Mutations in a helical minibinder against NinB protein

This site on NinB protein poses a mixed chemical problem. Acidic side chains lie among histidines and tyrosines, beside a loop that exposes both a methionine and polar backbone groups. A binder has to cover the nonpolar surface while leaving the charged and polar groups with partners or access to water.

Target sequence: MSKKVLTVTNVQYLMPQVGKAIRDILKQGKNVVVEFKEHKAKRSLAQNRLLWVWNQEIANHFREHFGQENSSEDVHEVFVRKKFGVKVIQAGNEEPIIVRKRTRKLNTKEFCEYLNWMEQYCAEYLELMLPQPDDLYHLAMYGEANNVAH

Starting binder, 93 residues: NPFLRELRAVEREVRALVAEYPRMNAQEQRILRRVRRNSALIRRLIARGERMTDPGIRAAYAQRLILGTRLLRRVYRRLRRVIEERVARGGPR

Predicted structure:
């Protein structure tokens, strides 16, 4: 199965190649199915990976400086709750249901804003500068426009 | 580069502080490690920002560097304060 990622910079070069590949299959007497979709998964995956790198870094910070044994999952719940609060759903006359928001519901812009907020919060209140792993950080925060020299 | 000049100034002050107070305790050594970690991250961020060509991305890196250098100064001042308070209470230099 062949996948091509088309961008504004490569589409003029790649579309003729895609067309040729399709024509070659048709010449064999076979039908072709073409699917296309917006390529957002790579940045969204990078944002999620960076989030968990940062959650772990914060957990390590708490262990080292406060003696707290928190998992990165604990940190995630605390920070999401701190940024977004909780939603309280009244279930008739029963005990209220507390629902926390999930980062899976954030689009890439909202996710980037959350990561920026985490960075600022850690610097301001925890005296912690979060790491910026080379390609991962740039992809998560700015997409693919990166010219990093080695 | 103004951020690099600031980083180098803090690094010099840290070296002087370590020379002045060679008998740091475990708490002070932890704070010193954080100062050094933050300095290394800032240095890496400076180098990466200088290689960016997009003005918007360069501005975003500058904002991070403002935050980072301010944080570095704050952690350094806390380290000095903690050391000086311990020495004032009779701790070893």
């Amino acid at each position: 199965m062949s996948k091509k990622v088309l961008t504004v910079t490569n589409v003029q070069y790649l579309m003729p190649q895609v067309g040729k590949a399709i024509r070659d299959i048709l010449k064999q007497g076979k039908n072709v199915v073409v699917e296309f979709k917006e390529h957002k998964a790579k940045r969204s995956l990078a944002q999620n990976r960076l989030l968990w790198v940062w959650n772990q870094e914060i957990a390590n910070h708490f262990r080292e400086h406060f003696g707290q044994e928190n998992s990165s999952e604990d940190v995630h719940e605390v920070f999401v709750r701190k940024k977004f609060g909780v939603k309280v759903i009244q279930a008739g006359n029963e005990e209220p249901i507390i629902v926390r928001k999930r980062t899976r519901k954030l689009n890439t812009k909202e996710f980037c804003e959350y990561l920026n907020w985490m960075e600022q919060y850690c610097a301001e209140y925890l005296e912690l500068m979060l790491p910026q792993p080379d390609d991962l950080y740039h992809l998560a925060m700015y997409g693919e426009a990166n010219n990093v020299a080695h | 580069n103004p951020f690099l000049r600031e980083l180098r100034a803090v690094e010099r002050e840290v070296r002087a502080l370590v020379a002045e107070y060679p008998r740091m305790n475990a708490q002070e050594q932890r704070i010193l490690r954080r100062v050094r970690r933050n300095s290394a991250l800032i240095r890496r961020l400076i180098a990466r920002g200088e290689r960016m060509t997009d003005p918007g991305i360069r501005a975003a890196y500058a904002q991070r560097l403002i935050l980072g250098t301010r944080l570095l100064r704050r952690v350094y001042r806390r380290l000095r304060r903690v050391i000086e308070e311990r020495v004032a209470r009779g701790g070893p230099r």

All structures and effects here are computed from predicted interfaces, not measured. The binder meets the site mainly through helices 2 and 3. Each mutant is compared with the parent, meaning the best design so far. Target residues are labelled as such, and all others belong to the binder.

1. As a variant of the parent, A60->Q is predicted to bind about equally well. A60, on helix 3, rests against target Y142, and glutamine does the same, while loop residue M52 picks up target N147. The longer, polar side chain seems to fit without adding much, and it is not kept.

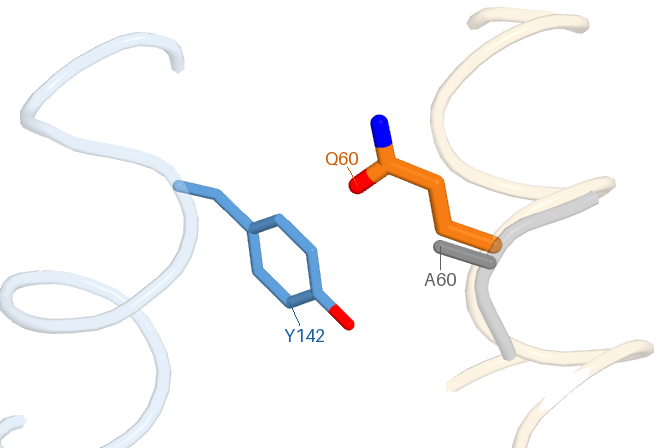
A60->Q beside target Y142, with the old side chain in gray, the new one in orange and the target in blue. The close-ups each come from a single predicted structure, whose polar contacts are dashed; the description keeps to bonds found in a majority of the models.

2. N38->E versus the parent: predicted far worse. N38, on helix 2, only grazes target E127 and M129. The mutant has no reliable pose, so its contacts cannot be read, but a carboxylate this close to target E127 would plausibly be repelled. N38 stays.

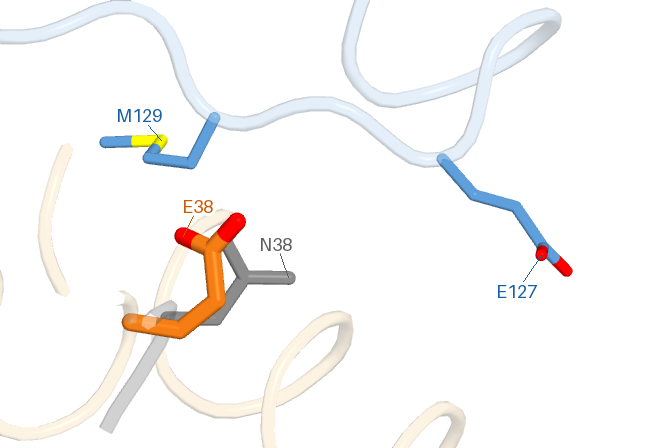
N38->E with target E127 and M129.

3. The V75->R mutant's affinity is estimated to be far lower than the parent's. V75, on helix 3, lies against target E127. Arginine could in principle pair with that acid, yet no convincing complex is obtained. The position may have room only for a compact side chain, and valine is retained.

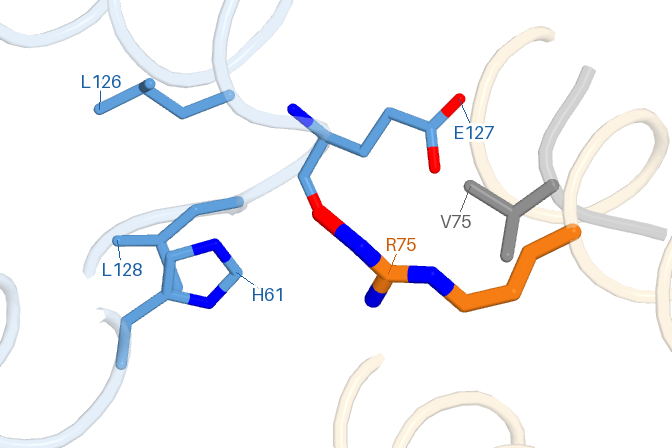
V75->R with target H61, L126, E127 and L128.

4. The double mutant R30->N, R78->Y is predicted to be a much weaker binder than the parent. R30, on helix 2, touches target H65, while R78, on helix 3, lies along target E127 and forms a salt bridge with it. The mutant cannot be placed with confidence, and the loss cannot be assigned to either mutation alone. Both are dropped.

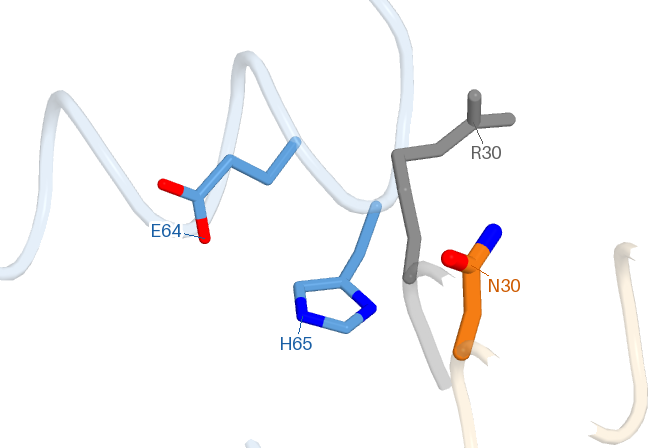
R30->N with target E64 and H65.

5. L71->K versus the parent: computed to be far worse. L71, on helix 3, nestles among target A123, E127 and M129, and the lysine mutant has no dependable binding geometry. The likely cost is that of burying a charge against alanine and methionine, which the nearby acid apparently cannot offset. L71 stays.

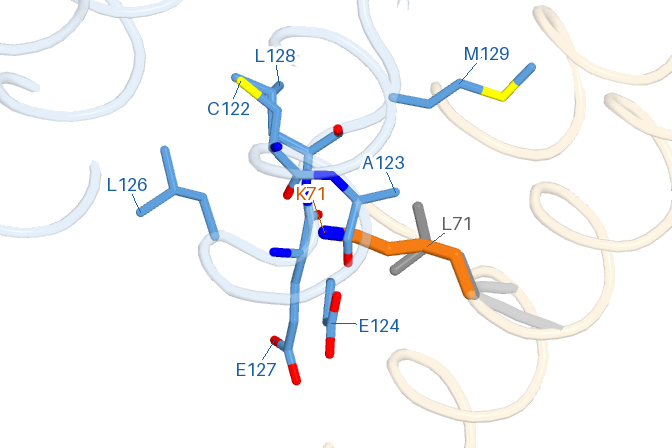
L71->K laid onto the parent's pose, with target residues including A123, E127 and M129.

6. The R64->K mutant's affinity is estimated to be higher than the parent's. R64, on helix 3, lies against target E119 and Y137, with a salt bridge to the first and a hydrogen bond to the second. Lysine preserves these contacts and adds a hydrogen bond to target N116. Its compact ammonium group may fit among the three partners better than a broad guanidinium. This mutant becomes the parent.

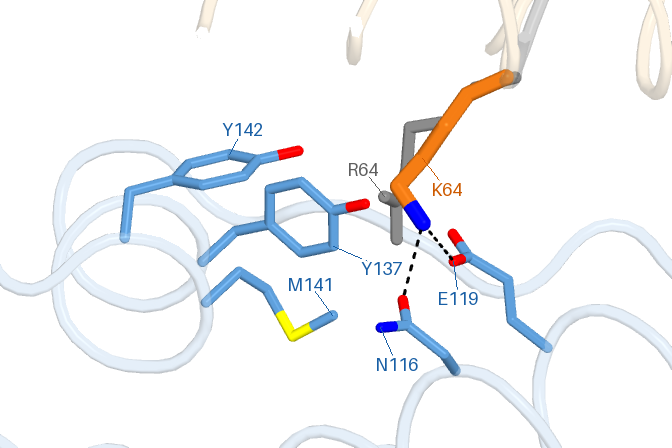
R64->K with target N116, E119, Y137, M141 and Y142.

7. As a variant of the parent, R74->M is modelled as a similarly effective binder. R74, on helix 3, donates hydrogen bonds to the backbone of target A123 and E124, whereas methionine finds no lasting contact. R34 also loses its hydrogen bond to target H65 and V75 its contact with target E127, while I57 gains target H138. The backbone bonds appear dispensable or compensated. The parent is unchanged.

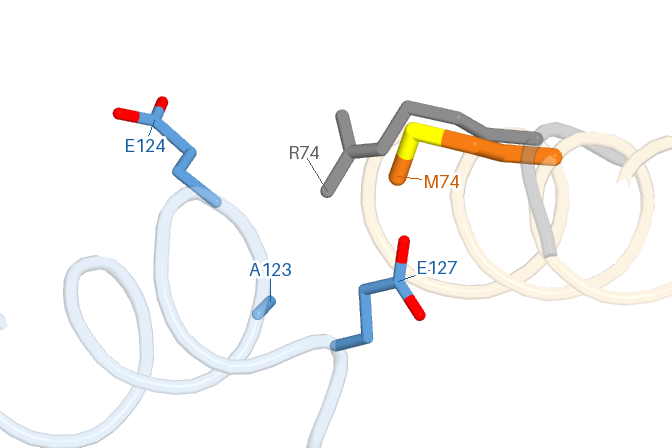
R74->M with target A123, E124 and E127.

8. R37->Y versus the parent: predicted worse. From helix 2, R37 links two parts of the site, forming a salt bridge with target E57 and a hydrogen bond with the backbone of target M129. Tyrosine makes only a hydrogen bond to target E57. Its large, rigid ring may be poorly suited to spanning this gap, and R37 is retained.

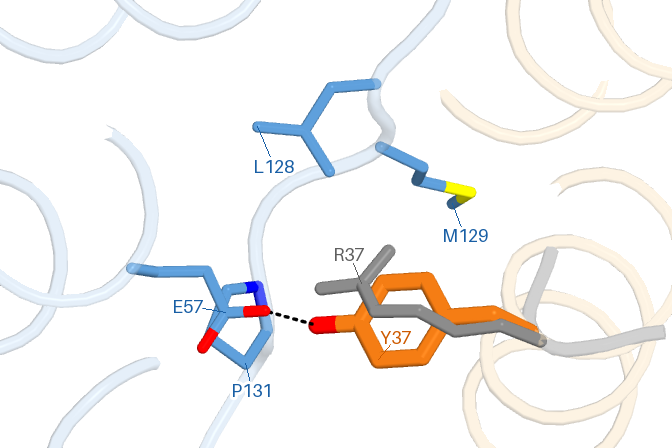
R37->Y with target E57, L128, M129 and P131.

9. With R51->K and I57->V together, affinity is estimated to be close to the parent's. R51, on helix 2, merely brushes target N147 and A149, and lysine has no persistent partner. On helix 3, valine touches target Y142 as isoleucine does. M52 gains target N146, and R78 loses its packing against target E127. Both mutations conserve side-chain character, which may explain the tolerance. Neither is kept.

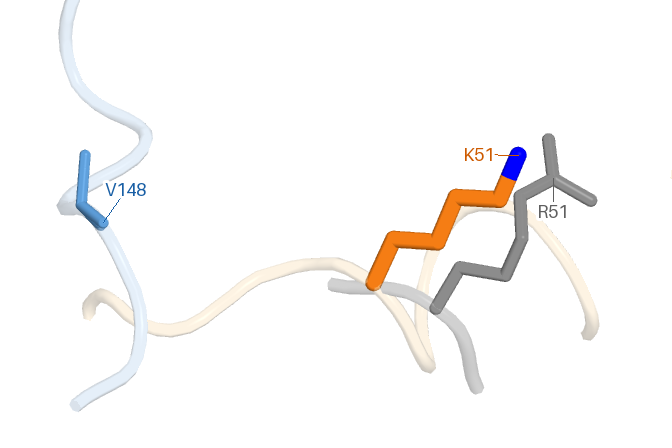
R51->K with target V148.

10. The double mutant N38->W, R74->K is predicted to be a weaker binder than the parent. Tryptophan spreads over target E127, L128 and M129, and K74 trades arginine's backbone hydrogen bonds for a salt bridge to target E127. Meanwhile R37 loses its bond to the target M129 backbone, and V75 and R78 no longer pack against target E127. The indole may crowd out its neighbours, although the two mutations are not separated here. Both are dropped.

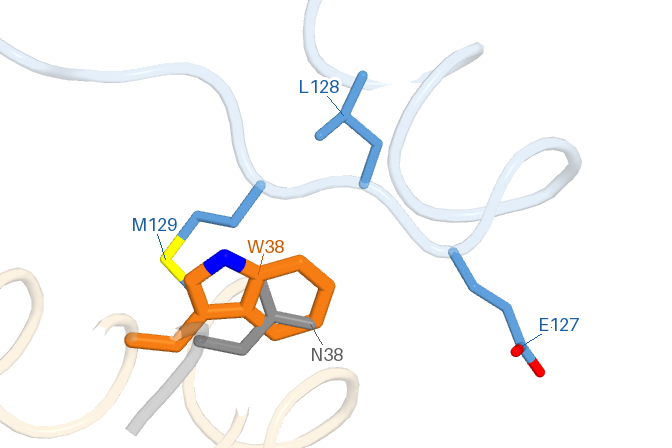
N38->W with target E127, L128 and M129.

11. L45->A versus the parent: predicted far better. L45, on helix 2, presses against target Q132, while alanine only skims target M129 and Q132. With the leucine gone, R48 and Y61 both gain hydrogen bonds to target Q132, and R34 settles against target H61. Contacts are lost too: A60 with target Y142, the Y61 hydrogen bond to target H138, and K64 packing against target Y137. A reasonable inference is that leucine screens the glutamine from polar partners, and trimming it lets them in. This mutant becomes the parent.

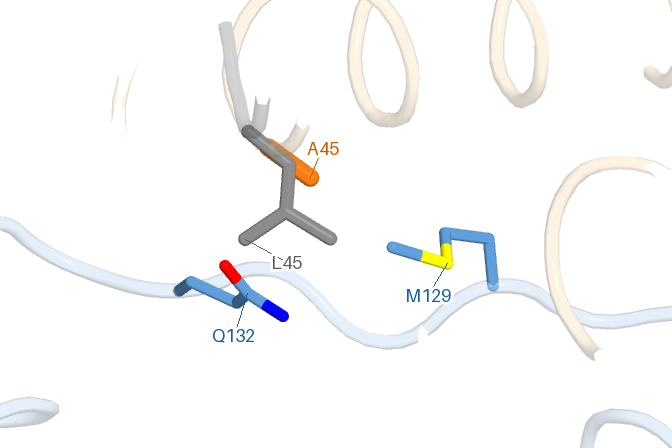
L45->A with target M129 and Q132.

12. The R37->H mutant's estimated affinity is close to the parent's. In this parent, R37 touches target E57 and forms a salt bridge with it, but lacks the bond to the target M129 backbone. Histidine makes only glancing contact with target E57, L128 and M129. The salt bridge thus seems nonessential here, and the earlier tyrosine penalty may reflect ring size or the different parent. R37 stays.

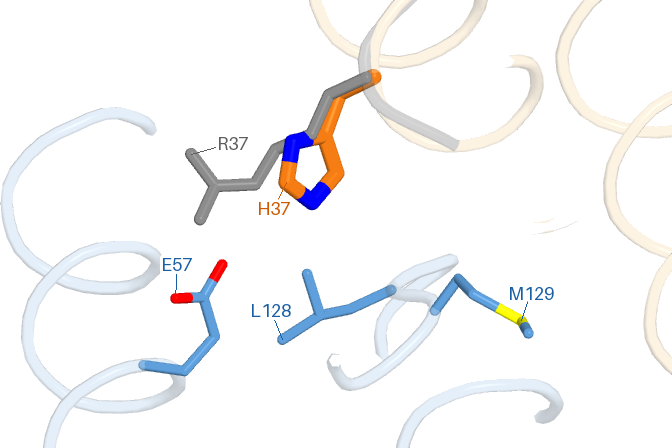
R37->H with target E57, L128 and M129.

13. The double mutant R34->L, I42->L is predicted to be a stronger binder than the parent. Both positions are on helix 2. R34 touches and hydrogen-bonds to target H61 and pairs with target E64, whereas leucine lies against target H61 and H65. L42 covers target M129 as isoleucine does, and I57 takes over from M52 at target H138. Nonpolar packing on the histidine rings, a better fit to the methionine, or both could account for the gain. The pair is carried forward as the parent.

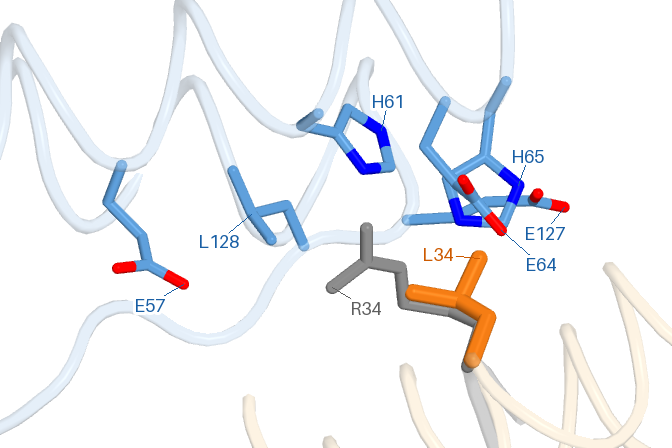
R34->L with target residues including H61, E64 and H65.

14. L34->N versus the parent: computed to be about equivalent. Asparagine gives up leucine's contact with target H61, keeps target H65 and adds a hydrogen bond to the backbone of target E127. L71 gains target L128, while N38 loses its packing against target M129. A polar bond seems able to replace some of the nonpolar contact. L34 is retained.

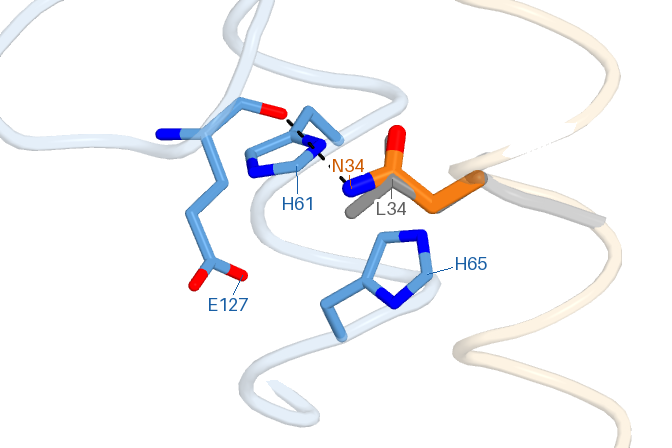
L34->N with target H61, H65 and E127.

15. The R78->N mutant's affinity is estimated to be near the parent's. The shorter, neutral side chain scarcely reaches target E127, giving up both the packing and the salt bridge. This suggests that the large loss in mutant 4 owes more to the tyrosine, to R30->N or to their combination than to the missing charge at 78, although the parents differ. The mutation is not kept.

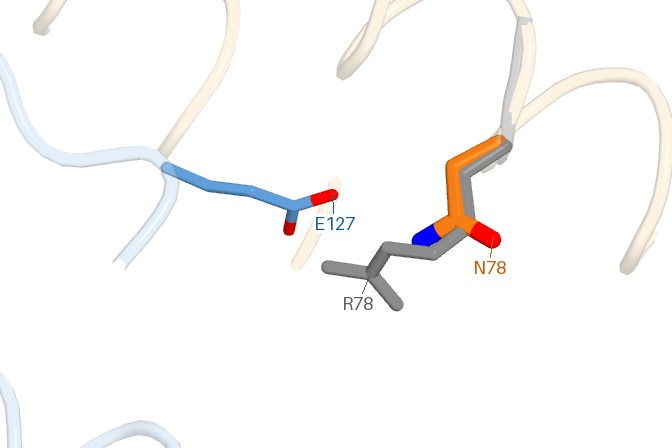
R78->N with target E127.

The best design overall is mutant 13, which carries R34->L, I42->L, L45->A and R64->K. It is predicted to bind far better than the start, with a confidently modelled interface.

Final sequence: NPFLRELRAVEREVRALVAEYPRMNAQEQRILRLVRRNSALLRRAIARGERMTDPGIRAAYAQKLILGTRLLRRVYRRLRRVIEERVARGGPR

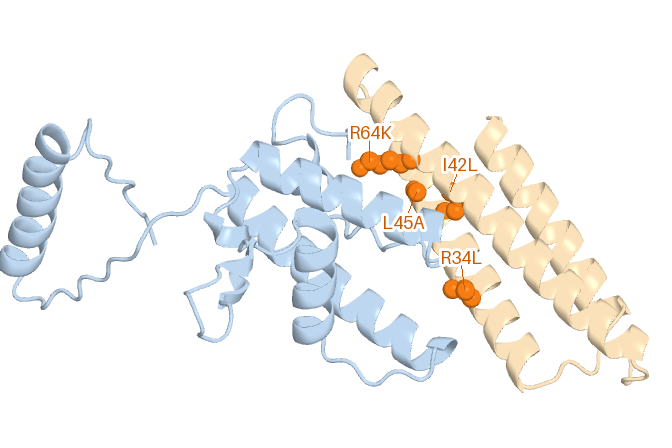
The whole final complex, with the target in pale blue, the binder in pale orange and the side chains that differ from the start as orange spheres.

The predictions favor a nonpolar centre around target M129, built from L41, L42 and L71 and flanked by L67 and a compact V75. Beside it, the small, neutral N38 bonds to the backbone of target E127 and M129. They favor a small residue at 45, which appears to let R48 and Y61 reach target Q132, and lysine over arginine at 64, facing target N116, E119 and Y137. Leucine or asparagine serves at 34 against target H65, while M52, I57 and Y61 cover target Y142.

The predictions disfavor lysine at 71, arginine at 75, glutamate at 38 and tyrosine at 37. Tryptophan at 38 and the R30->N, R78->Y pair also look risky, though the evidence comes only from double mutants. The arginines at 37, 74 and 78 can each give way to a suitable neutral residue with little predicted change. Despite its many acids, this site appears to reward side chains of fitting size and placement more than positive charge alone.